Designing a minibinder against a DUF952 domain-containing protein

The target is a DUF952 domain-containing protein from Rhodobacterales.

Target sequence: MRIYKILRAEEWAALEGAGETPGAPIDVADGYVHFSTAAQAAETAAKYFAGVDGLVLAAMDANALGDALKWEVSRGGDKFPHLYGPLRRADVIWHAPLPVKDGAHVFPEGM

Starting binder sequence: QTAEEIEKEILEKYREAFKKAKNSKEFDAVYASFQEYVLSHGPKGYAVLLKLMKELVPEALAKIKKEYEQ

A model of the two together, with the target as the first chain:
């Protein structure tokens, strides 16, 4: 199953330079990396990244992450993918810019 | 400059700034500055990023949540 992480430009740069990242501040504080499904990604962008330029959308397969990836109930009662470990550059299948147009982020086709 | 020296330098530079952030706007500004500064040290900065975040971020972020809950 395909899952997604929205990263700030500096966070993506750190992932590329180090080969892994602990995630965003909230990921470090919570102790796991927050991900989204395709159905969850647009709401995540609207709630937490409204108007933010330079975002990168990174795609991974949940199955490739093994037992460290857990599906847990979070805000709103839905299950969200949580990674109990670092996000690794080698696990990113593809990445794309997530630009702002007309007040919303534009997601790539084929998610 | 060794990774250990970089770690100490960045901790000293940012510890008080993270502690003083009173809301998400201030926190985000400190975080952006911190991340840029870590990246400017190249591979050695990247090597200590997780340790630095674990030292600086959880307490600072928890304080912001506490202010919202009051």
């Amino acid at each position: 199953m395909r899952i997604y992480k929205i990263l700030r430009a500096e966070e993506w740069a750190a992932l590329e330079g180090a080969g892994e990242t602990p995630g965003a501040p909230i990921d470090v504080a919570d102790g796991y990396v927050h991900f989204s499904t395709a159905a969850q990604a647009a709401e995540t962008a609207a709630k937490y990244f409204a108007g933010v330029d330079g975002l990168v959308l990174a795609a991974m397969d949940a199955n490739a992450l093994g037992d460290a990836l857990k599906w847990e109930v979070s805000r709103g009662g839905d299950k969200f993918p949580h990674l109990y470990g670092p996000l690794r550059r080698a696990d990113v299948i593809w990445h794309a810019p997530l630009p702002v147009k007309d007040g919303a982020h534009v997601f790539p086709e084929g998610m | 400059q060794t990774a250990e020296e970089i770690e100490k330098e960045i901790l000293e530079k940012y510890r008080e700034a993270f502690k003083k952030a009173k809301n998400s706007k201030e926190f985000d500004a400190v975080y952006a500055s911190f991340q840029e500064y870590v990246l400017s040290h190249g591979p050695k900065g990247y090597a200590v990023l997780l340790k630095l975040m674990k030292e600086l971020v959880p307490e600072a972020l928890a304080k912001i949540k506490k202010e919202y809950e009051q």

All structures and outcomes described here are computational predictions, untested by experiment.

The first trial, Y46L, probably gives a better binder than the starting design. On the binder's third helix, leucine lies against target A14, G17 and A18, as tyrosine did. These residues form a helical surface with little side-chain relief, which a compact aliphatic group may fit more comfortably than a phenol ring. This variant becomes the incumbent, the best design so far and the basis for further substitution.

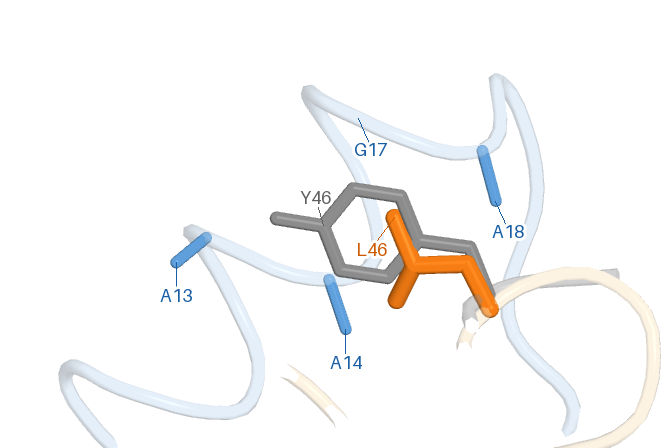
Y46L, with the old side chain in gray, the new one in orange, and target A13, A14, G17 and A18 in blue. Throughout, dashed lines are the polar contacts of just the one model drawn; only those that persist from model to model count as bonds in the text.

What K54L does to predicted binding is weaken it. The lysine, also on the third helix, only grazes target V28, whereas leucine packs against it, and binder E36 no longer lies close to the like charge of target E10. Both changes look favorable, so the contacts do not explain the loss. K54 stays.

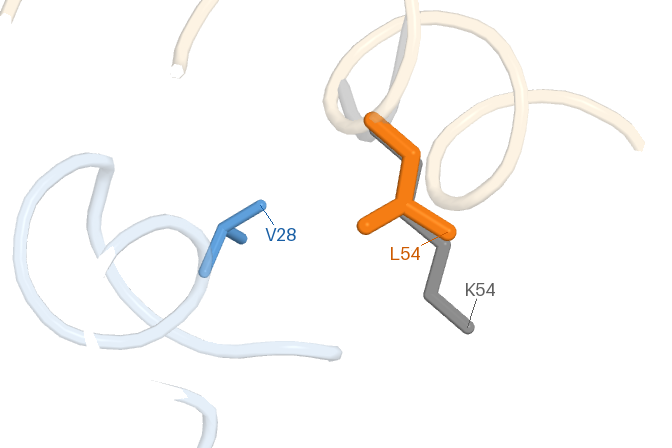
K54L beside target V28.

Through Q35R the binder is modified on its second helix, and its predicted affinity falls sharply. Arginine rests against target E10 as glutamine did, but forms no salt bridge. Binder E36 again parts from target E10, while binder Y31 loses both its hydrogen bond and its packing with target E11. The long, charged side chain may disturb this neighboring interaction, and the substitution is dropped.

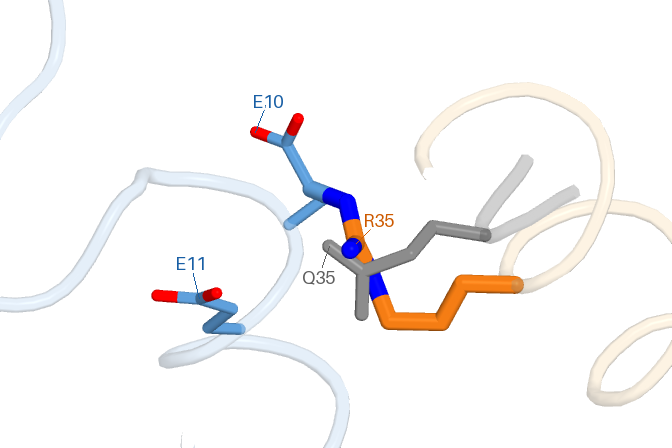
Q35R with target E10 and E11.

If L46E is made, the incumbent is expected to remain by far the better binder. Leucine covers target A14, G17 and A18, but the glutamate variant cannot be placed reliably on the target. A likely reason is that this patch offers a carboxylate nothing in return for the water it must shed.

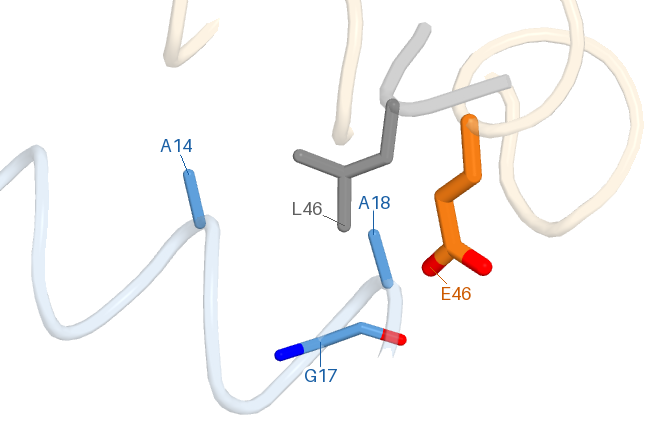
L46E with target A14, G17 and A18.

Owing to V57N, the modelled complex weakens greatly. In the incumbent, this third-helix valine sits against target P25; with asparagine, no dependable binding arrangement emerges. The proline ring presents a nonpolar face, which presumably suits valine better than an amide in need of hydrogen-bond partners.

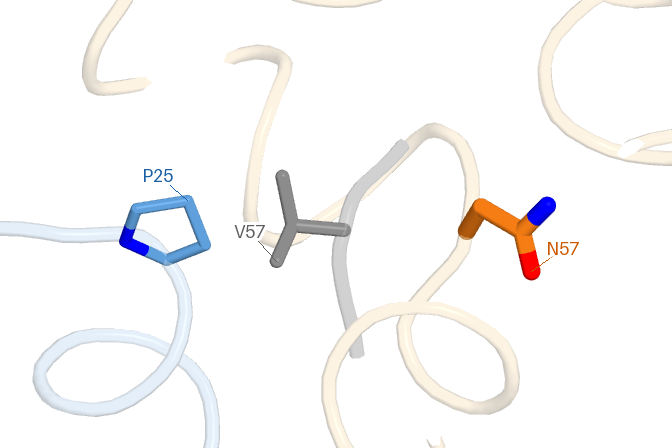
V57N near target P25, with the variant laid onto the incumbent's pose.

Under M53K, the interface is predicted to become much weaker. Methionine reaches from the third helix to target P25 and V28, while the lysine variant has no well-defined position on the target. Both side chains are long and flexible, which suggests that the difficulty lies in bringing a charge to this hydrophobic surface.

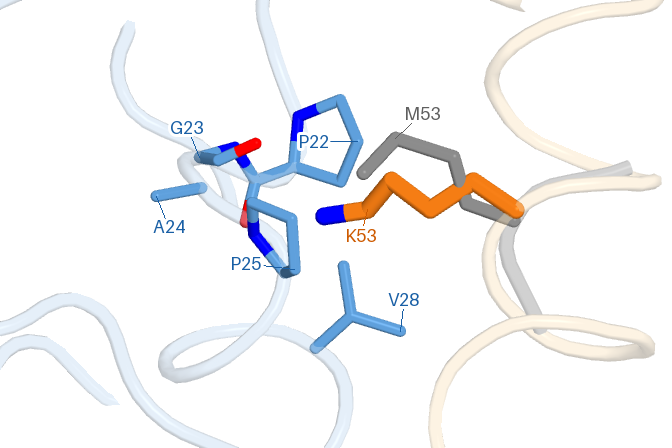
M53K superimposed on the incumbent's pose, with target P22, G23, A24, P25 and V28.

The next trial, Q35K, probably gives a far worse binder. Glutamine contacts target E10, and although lysine might seem a natural partner for that acid, the variant's placement is too uncertain to assign contacts. Taken with Q35R, the result suggests that a positive charge is poorly accommodated here despite the nearby glutamates.

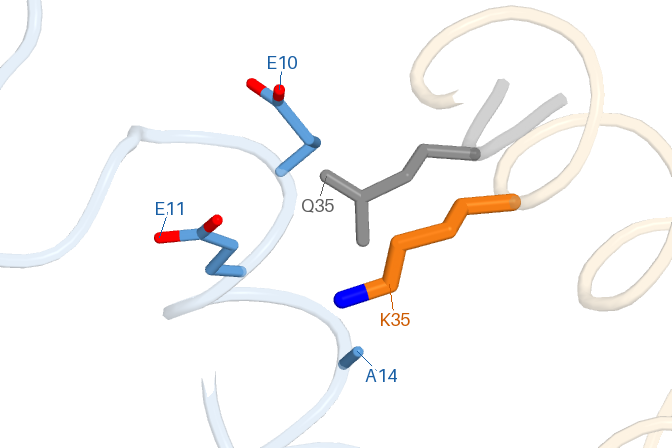
Q35K with target E10, E11 and A14.

What F27M does to computed binding is weaken it severely. Methionine keeps this second-helix position in contact with target P25, but the surrounding interface rearranges. Binder Y31 trades its hydrogen bond to target E11 for one to the backbone of target G23, binder L39 leaves target E10, and binder L46 leaves target A14. A new salt bridge from binder D28 to target R8 and new packing of binder A32 on target E10 do not compensate. The rigid phenyl ring may help set the binder's orientation, and F27 is retained.

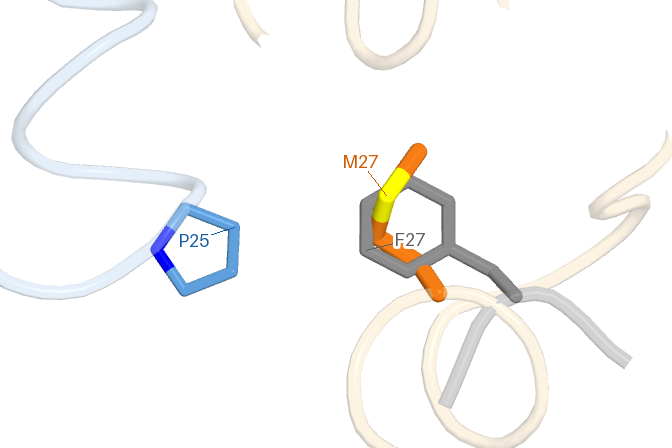
F27M beside target P25.

With V57S, the binder's expected affinity falls steeply. Serine replaces the branched hydrocarbon that meets target P25, and the variant finds no convincing binding mode. Since asparagine fares similarly, the loss of nonpolar packing is a more plausible cause than any peculiarity of either polar residue.

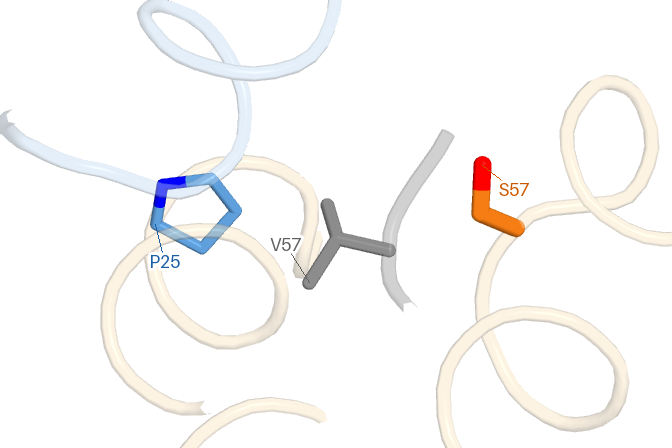
V57S and target P25, with the variant overlaid on the incumbent's pose.

If L50A is made, the incumbent is predicted to be outperformed by a wide margin. Alanine preserves the contact that leucine made with target P22, while farther along the third helix binder P58 gains contact with target V28, and binder L61 with target A29. The smaller side chain may let the helix settle more closely along the target. The new incumbent carries Y46L/L50A.

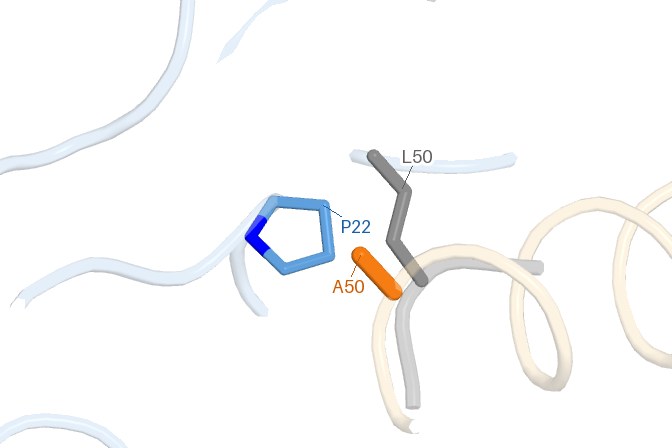
L50A beside target P22.

Owing to L46F, the predicted complex weakens. In the current incumbent, leucine touches target A14 and G17, whereas phenylalanine shifts to target G17 and A18. Leucine has now been preferred to both tyrosine and phenylalanine, suggesting that an aromatic ring is an awkward fit against this helix.

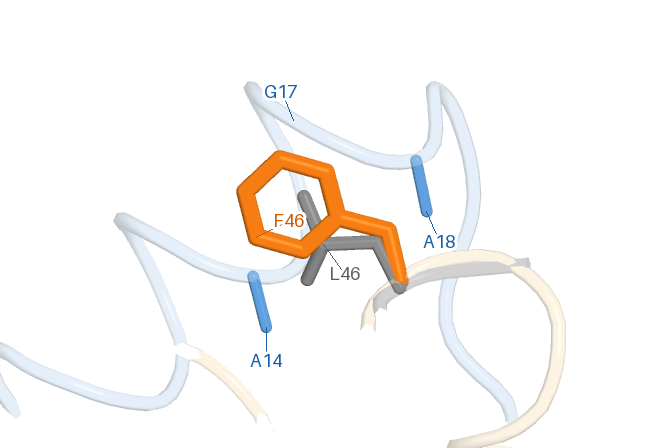
L46F with target A14, G17 and A18.

Under L46E, now tried with A50 in the binder, the modelled interface becomes far weaker. This time the variant can be placed, and glutamate keeps the contact with target G17 but loses that with target A14. The improvement at position 50 apparently does not make a charge acceptable on this patch.

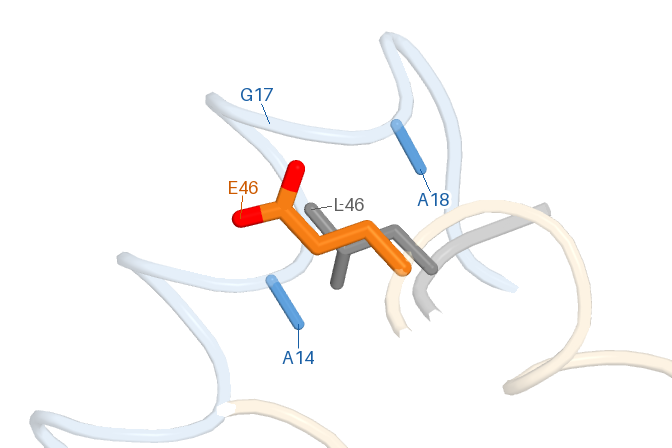
L46E in the design carrying L50A, with target A14, G17 and A18.

The substitution K54S is probably a neutral change for binding. Lysine only brushes target P22 and V28, and serine only brushes the latter. Binder position 54 seems to lie at the rim of the interface, where either polar residue serves, although leucine fared worse in the earlier background. The incumbent keeps its lysine.

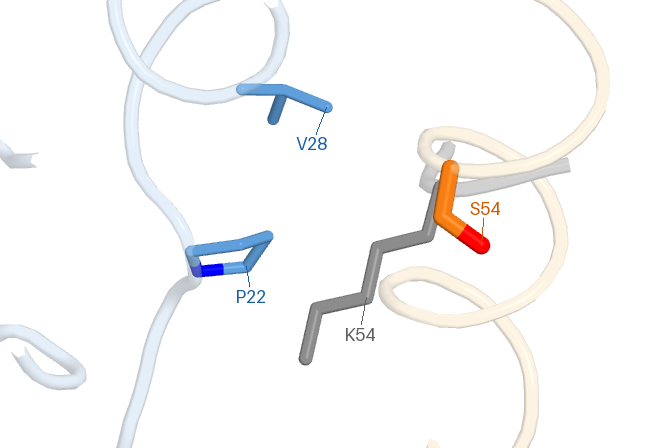
K54S with target P22 and V28.

What Y31R does to predicted binding is weaken it drastically. The second-helix tyrosine hydrogen-bonds to target E11 and lies against both that residue and target P25. Arginine retains the proline contact and forms a salt bridge with target E10, but it gives up target E11 and presses against the like-charged target R8. The lost hydrogen bond and the added repulsion plausibly outweigh the new ion pair.

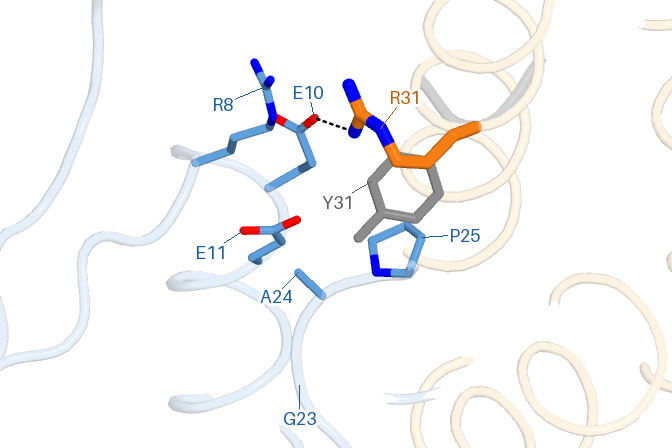
Y31R among target R8, E10, E11, G23, A24 and P25.

Through Y31E the same position is modified, and computed affinity again drops steeply. Glutamate still touches target P25, but the hydrogen bond to target E11 gives way to a close approach of negative charges. With either charge disfavored, tyrosine's value appears to lie in combining a ring for packing with a well-placed hydroxyl donor.

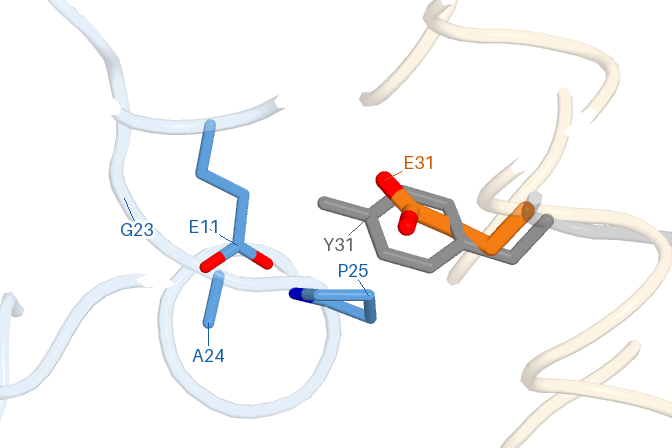
Y31E with target E11, G23, A24 and P25.

If Q35M is made, the incumbent is expected to be surpassed as a binder. Glutamine packs against target E10 alone, whereas methionine extends to target E11, and binder Y31 gains contact with target R8. A flexible, uncharged side chain can lie along the methylene groups of glutamates, which may explain why methionine helps where arginine and lysine, in the earlier background, did not. The substitution is kept.

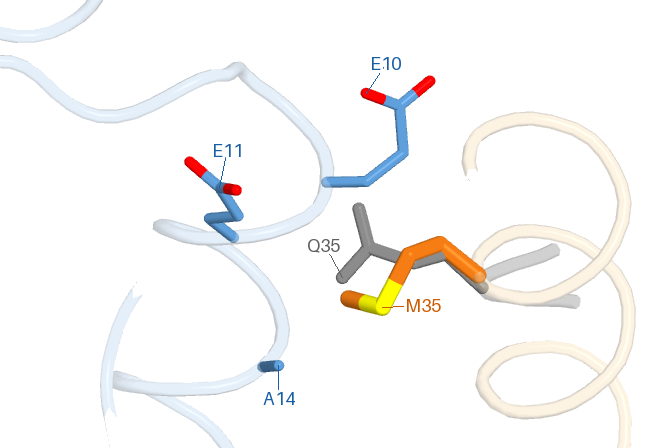
Q35M with target E10, E11 and A14.

The best design overall therefore carries Q35M/Y46L/L50A. It is predicted to bind far better than the starting design, and its interface is modelled with confidence.

Final binder sequence: QTAEEIEKEILEKYREAFKKAKNSKEFDAVYASFMEYVLSHGPKGLAVLAKLMKELVPEALAKIKKEYEQ

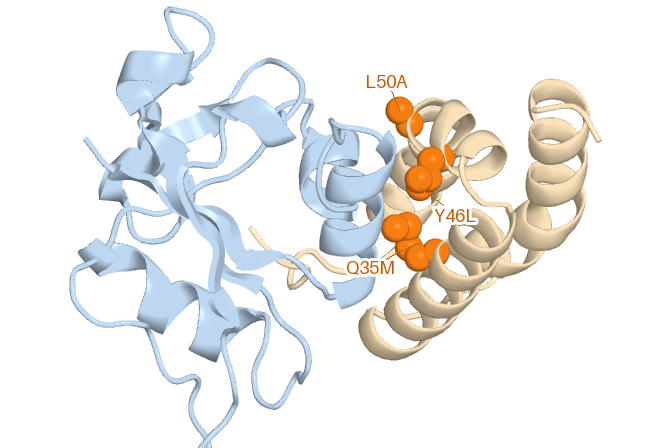
The final complex, with the target in pale blue, the binder in pale orange, and the side chains of Q35M/Y46L/L50A as orange spheres.

The predictions favor a largely nonpolar binding face, built from the binder's second and third helices. Binder F27, Y31, M53, V57 and L61 gather around target P25, with binder M53, P58 and L61 extending the cover to target I26, V28 and A29. Phenylalanine is preferred to methionine at position 27, hydrophobic side chains are preferred at 53 and 57, and position 31 is best served by a tyrosine that can hydrogen-bond to target E11. Along the target helix from E10 to A18, the favored binder residues are methionine at 35 and leucine at 46, with L39 packing between them. Binder L39, P58 and L61 are not varied, so their roles rest on modelled contacts alone. Opposite target P22, the small alanine is strongly preferred to leucine at binder position 50.

The predictions disfavor the charged residues tried at binder positions 31, 35, 46 and 53, even where an opposite charge lies nearby on the target. They also weigh against polar residues at 57, aromatic rings at 46 and leucine at the peripheral position 54. Against this target, closely fitting, uncharged side chains appear to matter more than added bulk or charge pairing.